Q: The target is a DapH/DapD/GlmU-related protein from Actinomycetes.

Target sequence: MAERVFINQGCTFLDYVGIRLSRGVMVGPKATFITIGHPVDPQERRRFLTGAPINVAENVWIGAGAMILPGVSIGRDAVVAAGAVVAEDVPARSLVAGPKAAVRREW

Starting minibinder sequence: QNVDELILKISYDEDKNELILNINGKKFPFDANDTKPKDIDAEIDGVILKFTVTVIPASSFPDPEIYKGGVLDITQQQ

Computed backbone of the complex, before any changes:
């Protein structure tokens, strides 16, 4: 069984904290991974960068153009639909979709 | 290709103006001002993974200070 990670074309990594892609992960074209940001508090926004790692478990499929935000963990066998913005953890064996990513199916 | 996982971490070396791509402990430097695609071979656990890496410089973004030296476009060949 070929359990390799595959990263398609044009993927962007705005990362200084770390991104783990486990075996079998497939990343569609133009996906974006972001592990850093700014505090949302306007008084703190310019004072420091925030950071949290991304972890993608085994056999996850990240659709084309998906955006994975800081600190997200994606459970095994999950699917991130094309164009999804993932700001919260994704349960195993789930499909998330949309600009506010939400579980659409489970298996 | 029997690599169990990829652990990617990017850092910026201010003294050399380089983005450093760390793949499972192997470090690959990229001049932050050189936007030509570069091919690298990463030997991990006896397997050679091939990537094309392109620097997208921080000046290309509307908020460049958060990108430090830039960001990397990474494509795995094959």
């Amino acid at each position: 069984m070929a359990e390799r990670v595959f990263i398609n074309q044009g993927c962007t990594f705005l990362d200084y904290v770390g991104i783990r892609l486990s075996r079998g992960v497939m990343v569609g074209p133009k996906a974006t991974f972001i592990t850093i940001g700014h505090p949302v508090d306007p008084q703190e926004r310019r004072r420091f960068l925030t950071g949290a790692p991304i972890n993608v478990a085994e056999n996850v499929w990240i659709g084309a153009g998906a955006m994975i935000l800081p600190g997200v963990s994606i459970g095994r066998d999950a699917v991130v639909a094309a164009g999804a913005v993932v700001a919260e953890d994704v349960p195993a064996r789930s499909l998330v979709a949309g600009p506010k990513a939400a579980v659409r199916r489970e298996w | 290709q029997n690599v169990d996982e990829l652990i990617l971490k990017i850092s910026y070396d201010e003294d050399k103006n380089e983005l450093i791509l760390n793949i499972n402990g192997k470090k690959f430097p990229f001049d932050a001002n050189d936007t030509k695609p570069k091919d690298i071979d990463a030997e991990i656990d006896g397997v050679i993974l091939k990537f094309t890496v392109t620097v997208i410089p921080a000046s290309s973004f509307p908020d460049p200070e958060i990108y430090k030296g830039g960001v990397l476009d990474i494509t795995q060949q094959q």

A: Every structure and outcome here reflects a computed view of the interface, not a laboratory measurement.

Q: With the starting binder as the reference, is Ile7Leu favourable or unfavourable for binding?

A: Neither; it is predicted to be neutral. Either side chain rests against target Arg20 from the binder's first strand, which suggests this contact tolerates a change in branching. The reference stays.

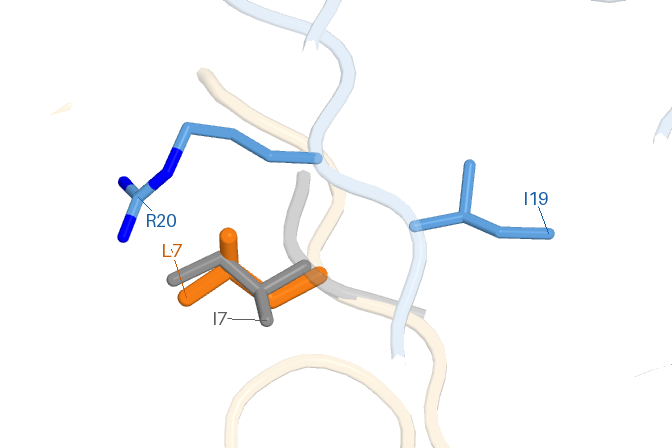
Ile7Leu beside target Ile19 and Arg20, with the old side chain gray, the new one orange and target residues blue. Throughout, dashed lines are the polar contacts of just the one model drawn; the text counts only contacts that most of the models share.

Q: Is Asp63Asn with Gln76Thr harmful or helpful?

A: Neither, by prediction, so the reference stands. In the binder's sixth strand, Gln76 lies against target Phe6 and Ile7 and hydrogen-bonds to the backbone of Val5 and Ile7. Threonine still touches Ile7 but bonds to target Asn8, Gly10 and Cys11, perhaps an even trade. Binder loop residue 63 only grazes the target in either form.

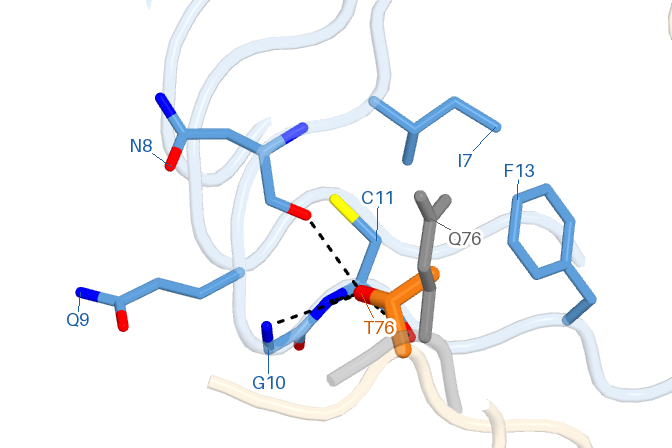
Gln76Thr near target Ile7, Asn8, Gly10 and Cys11, with the old binder laid onto the new pose.

Q: Assume Leu6Ala and Leu72Ile are introduced. Is binding predicted to drop?

A: Yes, it is, and the mutant cannot be placed reliably. In the reference, Leu6 touches target Val5 and pairs its backbone with Leu21, while binder Leu72 pairs with target Phe13. Alanine gives up hydrophobic surface and isoleucine moves bulk toward the backbone; either might unsettle these strands.

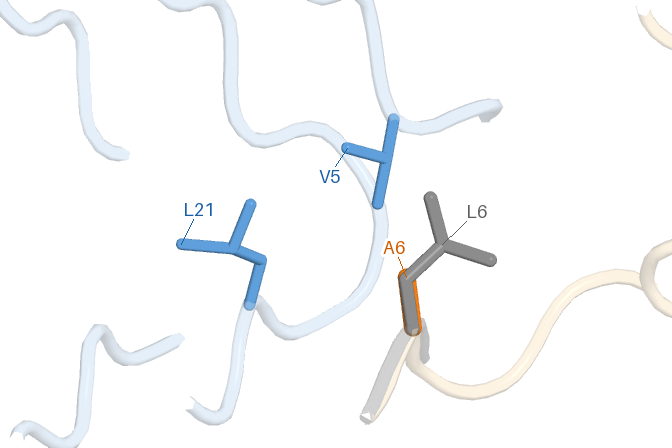
Leu6Ala with target Val5 and Leu21.

Q: If the reference acquires Ile66Lys and Asp73Ile, which way does binding move?

A: Probably nowhere; the prediction stays flat, and neither is kept. The binder's Ile66 meets target His38 and Leu49, whereas lysine touches Leu49 and hydrogen-bonds to its backbone. Binder residue 73 leaves target Gly10. The pose also shifts, so gains and losses elsewhere may cancel.

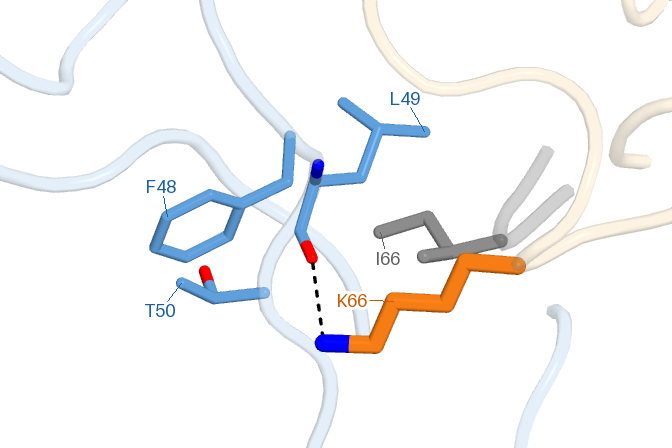
Ile66Lys near target Phe48, Leu49 and Thr50, with the old binder laid onto the new pose.

Q: Give a verdict on Ile10Trp with Tyr67Trp: tighter, looser or the same?

A: Looser, as modelled, with no dependable bound arrangement. Binder Ile10 ordinarily sits against target Phe13 and binder Tyr67 against target Leu14, their backbones bonding to target Asp15 and Tyr16 respectively. Tryptophan may be too bulky at one or both sites.

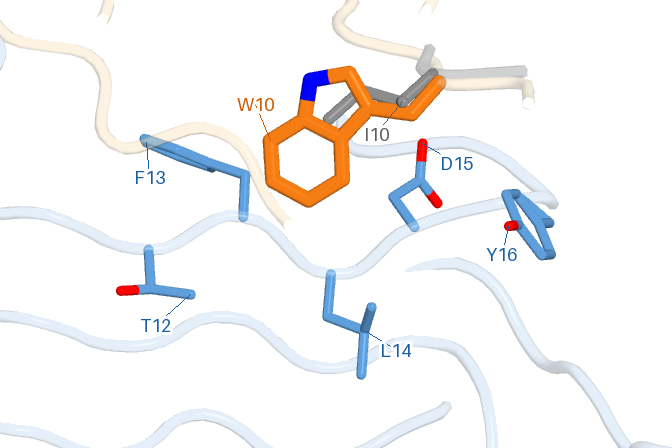
Ile10Trp alongside target Thr12 through Tyr16.

Q: Is Ile74Trp with Gln76Val favourable or unfavourable?

A: Unfavourable in the prediction, which leaves the mutant's placement uncertain. Binder Ile74 pairs with target Cys11 and leans on Phe13, where tryptophan could crowd the strand. Valine also lacks the hydrogen-bonding amide of binder Gln76. The two effects cannot be separated here.

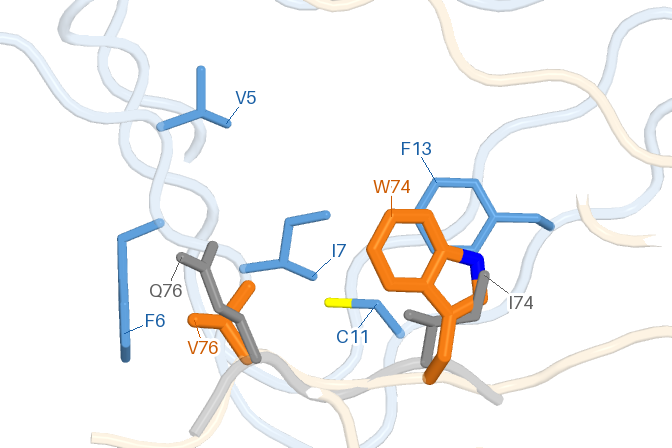
Ile74Trp and Gln76Val laid onto the earlier pose, near target Val5, Phe6, Ile7, Cys11 and Phe13.

Q: Is Pro64Leu with Ile66Leu harmful or helpful?

A: Helpful, according to the prediction, and this mutant becomes the reference. Binder residue 66 exchanges target His38 and Leu49 for Leu14, a natural hydrophobic partner. Residue 64 has no lasting target contact before or after, though removing proline might let this binder loop settle differently. Neither mutation can take the credit alone.

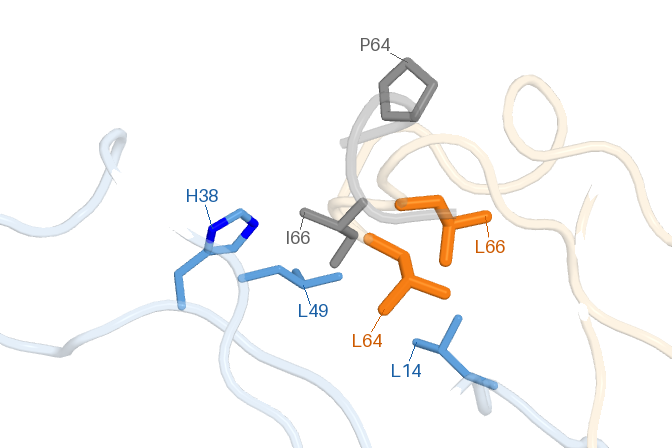
Pro64Leu and Ile66Leu with target Leu14, His38 and Leu49.

Q: Suppose Lys9Arg and Leu72Lys go in. Is binding expected to drop?

A: Yes, it is expected to drop sharply, and no convincing pose emerges. Binder Lys9 lies along target Tyr16, Val17 and Gly18; arginine keeps the charge but has a broader tip. Leu72Lys puts a charge where the binder pairs with target Phe13. That looks the harsher change, but it is not isolated.

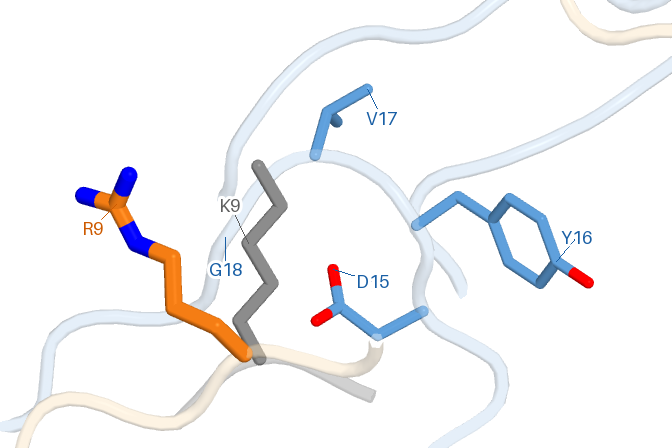
Lys9Arg with target Asp15, Tyr16, Val17 and Gly18.

Q: Were the reference to acquire Ile74Leu, where would binding go?

A: Downward, the prediction says. Leucine preserves both the backbone bond to target Cys11 and the contact with Phe13, so those partners do not explain the decline. Isoleucine's branching close to the backbone generally suits strands, which may matter here.

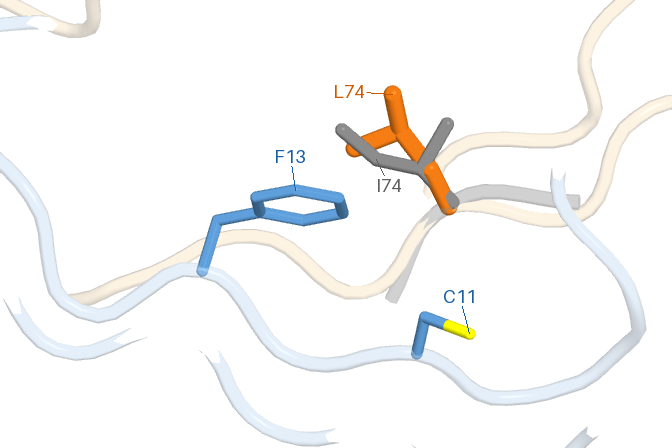
Ile74Leu with target Cys11 and Phe13.

Q: Tighter, looser or the same for Gln1Ile with Gln78Ile?

A: Looser, as computed. At one end of the binder, residue 1 loses a faint touch with target Met1; at the other, residue 78 stays against target Phe6. These contacts offer no clear reason why hydrophobic ends fare worse.

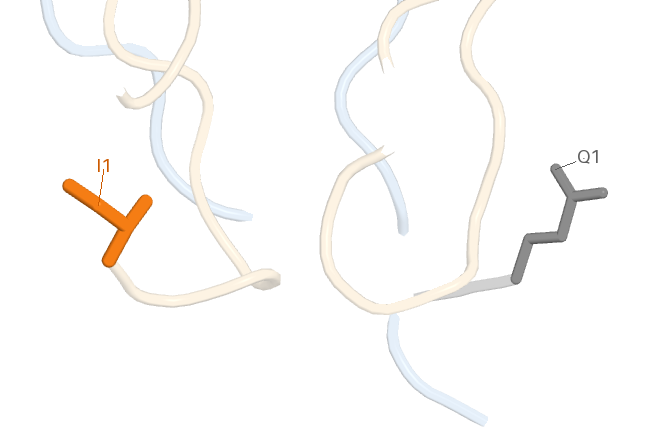
Gln1Ile with the old binder laid onto the new pose and no target residue near enough to draw.

Q: Is Val3Ile with Val71Ile favourable or unfavourable?

A: Unfavourable, by prediction. Binder residue 3 still just brushes target Glu3 and Arg23, and binder residue 71 still rests on target Thr12 and Leu14. The extra carbons find no new partners, and the cause of the decline is unclear.

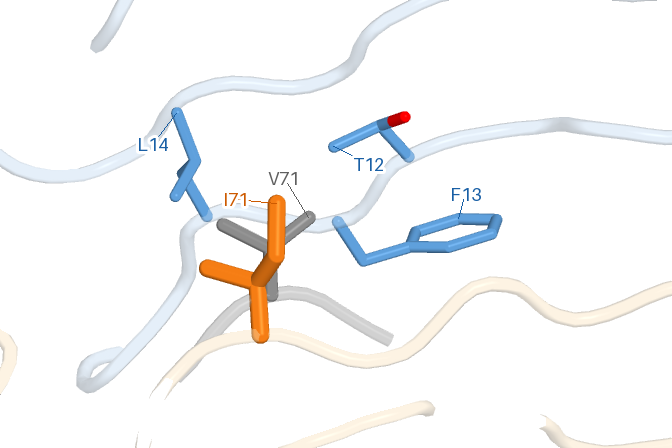
Val71Ile with target Thr12, Phe13 and Leu14.

Q: Is Asp4Trp with Ile74Phe harmful or helpful?

A: Very harmful, it appears from the prediction, which gives no trustworthy pose. Binder Asp4 shares a backbone bond with target Arg23, so tryptophan removes a negative charge near a positive residue. Phenylalanine at binder position 74 may crowd target Phe13. That fits the earlier replacements of Ile74, although either mutation could be responsible.

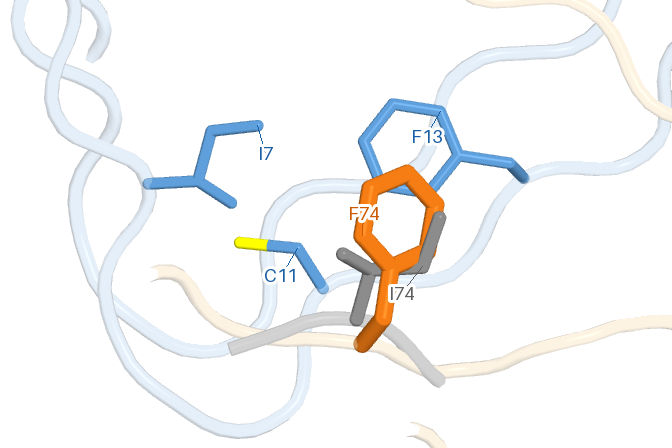
Ile74Phe laid onto the earlier pose, near target Ile7, Cys11 and Phe13.

Q: Assume Ile10Phe is introduced alone. Is binding predicted to drop?

A: Yes, the predicted drop is large, and the binder's position becomes uncertain. Its Ile10 contacts target Phe13 and bonds through its backbone to Asp15. Phenylalanine is hydrophobic too, so shape is the likelier problem. Together with the mutant carrying Ile10Trp, this suggests little room for a ring.

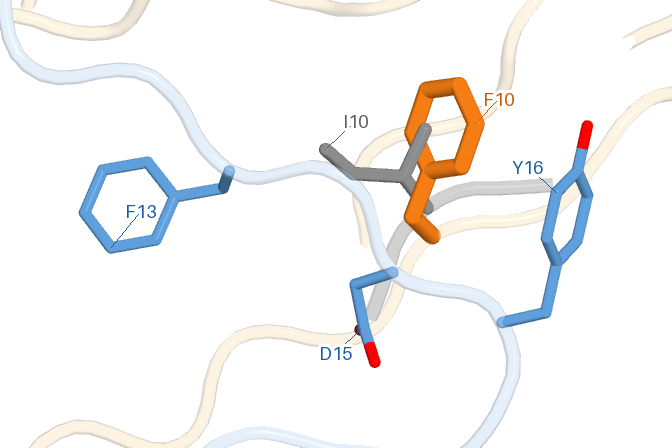
Ile10Phe with target Phe13, Asp15 and Tyr16.

Q: If the reference takes on Gly69Asp, which way does binding move?

A: Most likely downward, as modelled. The glycine has no stable target contact, while aspartate touches and hydrogen-bonds to target Tyr16. Elsewhere, binder Leu66 and Thr75 lose target Leu14 and Asn8 respectively. The loop may need glycine's backbone freedom more than an added bond.

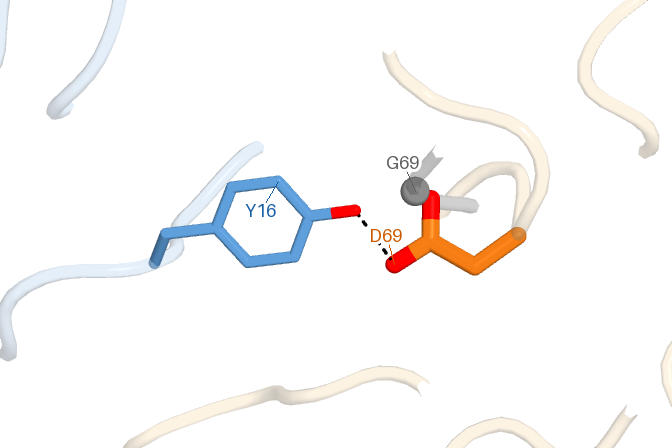
Gly69Asp with target Tyr16.

Q: What is the verdict on Gln76Leu: tighter, looser or the same?

A: Far looser in the prediction, without a well-defined complex. In the reference, Gln76 hydrogen-bonds to the backbone of target Val5 and Ile7, which leucine's side chain cannot do. The threonine mutant holds level and the valine mutant declines, each with a second mutation, consistent with a need for hydrogen bonding here.

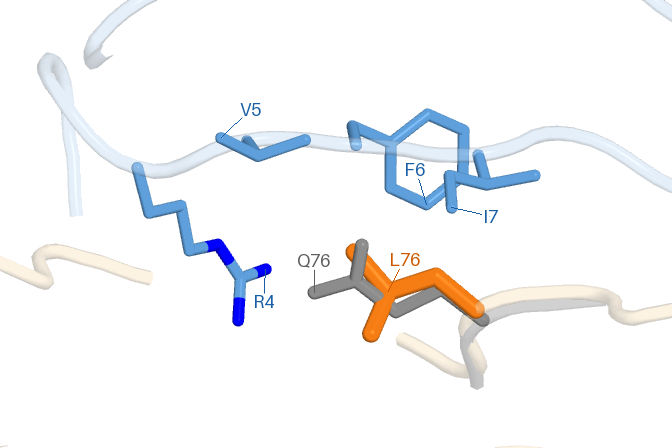
Gln76Leu laid onto the earlier pose, near target Arg4, Val5, Phe6 and Ile7.

Q: Is Asn2Arg with Glu5Gln favourable or unfavourable?

A: It is computed to be unfavourable. Binder Glu5 forms a salt bridge with target Arg20, which glutamine replaces with a hydrogen bond. Binder Asn2 only skims target Glu3 and Arg23, and arginine brings a like charge close to Arg23. Both changes plausibly worsen the match to these positive residues.

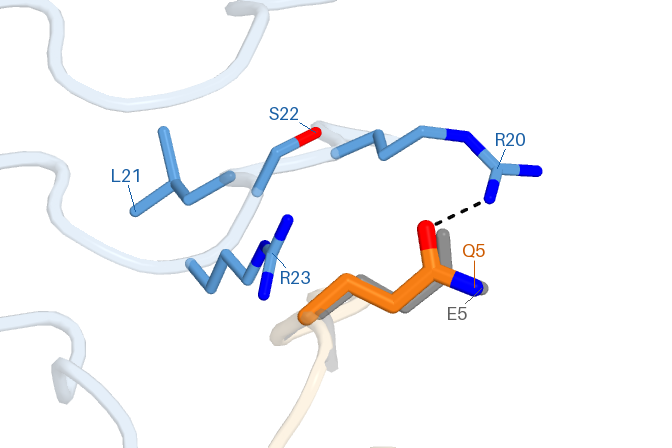
Glu5Gln with target Arg20, Leu21, Ser22 and Arg23.

Q: Is Asp73Glu harmful or helpful?

A: Helpful, by prediction, and it joins Pro64Leu and Ile66Leu in the reference. The longer acid still touches target Gly10 but gives up the hydrogen bond to its backbone. Binder Ile10 gains packing against target Asp15, while binder Leu66 and Thr75 lose target Leu14 and Asn8. These changes do not readily explain the gain, but they suggest the lost contacts are dispensable.

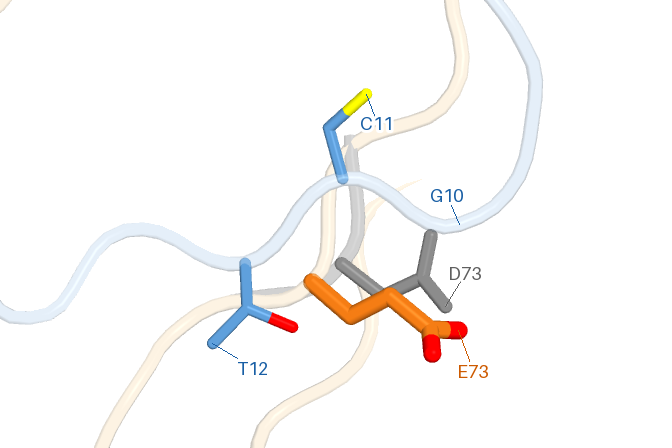
Asp73Glu with target Gly10, Cys11 and Thr12.

Q: Suppose Lys36Thr and Ile44Val are added. Is binding predicted to drop?

A: No, it is predicted to rise, and both enter the reference. Neither position, one in a binder loop and one in its fourth strand, holds a contact with the target before or after. A backbone bond appears between binder Gly70 and target Asp15, so the pair may act indirectly through the binder's fold.

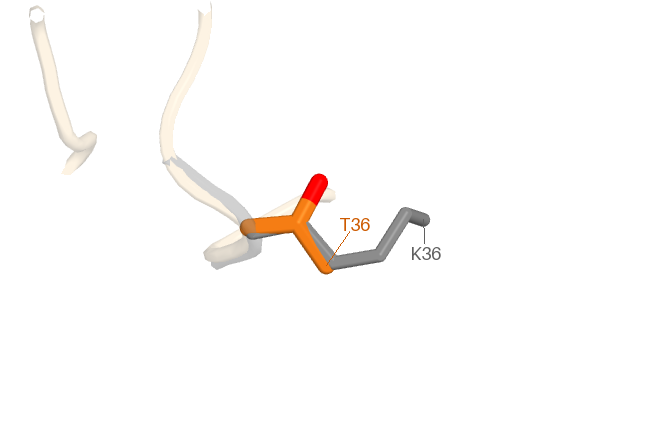
Lys36Thr, with no target residue near enough to draw.

Q: If the reference acquires Leu8Trp and Gly69Pro, where does binding go?

A: Steeply downward in the prediction, so neither is kept. Like Leu8, the binder's Trp8 touches target Phe13 and pairs with Ile19, and it adds packing against Ile19 and Leu21. However, binder Lys9 loses target Val17 and Gly18, and binder Ile10 loses its bond to target Asp15. Proline also drops glycine's light touch on target Asp15 and Tyr16. The large ring may displace the strand, proline may strain the loop, or both.

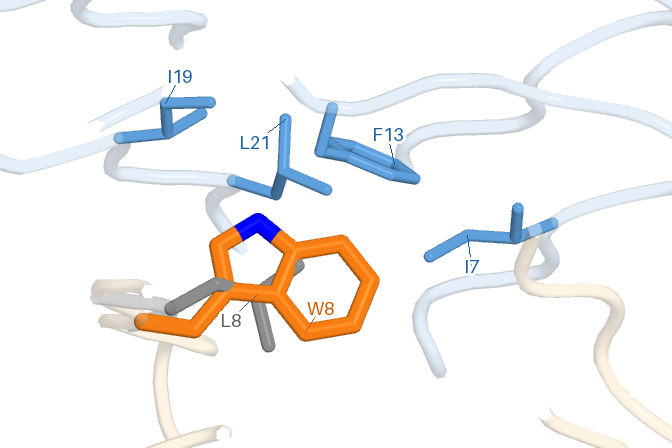
Leu8Trp with target Ile7, Phe13, Ile19 and Leu21.

Q: Which design comes out best overall?

A: The one carrying Lys36Thr, Ile44Val, Pro64Leu, Ile66Leu and Asp73Glu. It is predicted to be far better than the start, with a confidently modelled interface.

Final sequence: QNVDELILKISYDEDKNELILNINGKKFPFDANDTTPKDIDAEVDGVILKFTVTVIPASSFPDLELYKGGVLEITQQQ

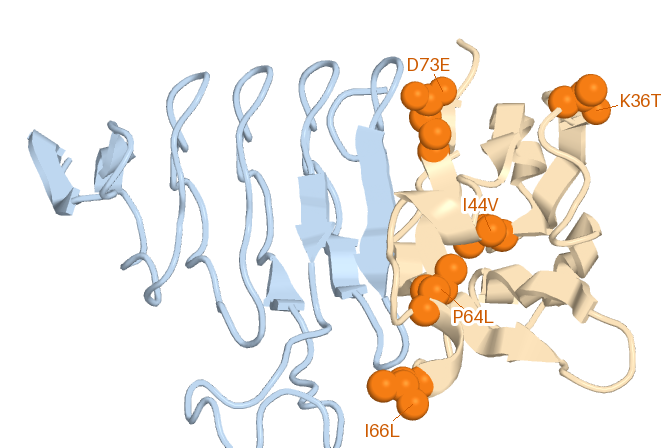
The whole final complex, with the target pale blue, the binder pale orange and side chains that differ from the start as orange spheres.

Q: What does this target want from a binder?

A: The predictions favour two strands that pair with its backbone. Along the first, binder Leu6, Leu8 and Ile10 bond to target Leu21, Ile19 and Asp15. Along the other, binder Gly70, Leu72, Ile74 and Gln76 bond to target Asp15, Phe13, Cys11 and Ile7.

For side chains, they favour aliphatic residues around target Phe13, namely binder Leu8, Ile10 and Ile74, with even leucine falling short at 74. Binder position 76 appears to need a hydrogen-bonding group, and an acid at position 5 probably suits target Arg20. They also favour binder Gly69 and Glu73, and the pairs Leu64 with Leu66 and Thr36 with Val44, whose benefits may be indirect.

They disfavour phenylalanine at binder position 10, leucine at 76 and aspartate at 69. Less certainly, because the mutations come in pairs, they argue against aromatic rings at 8 or 74, replacing binder Leu72, and positive charge near target Arg23. Added contacts alone are a poor guide: the favoured side chains are those that appear to fit while leaving the strand pairing intact.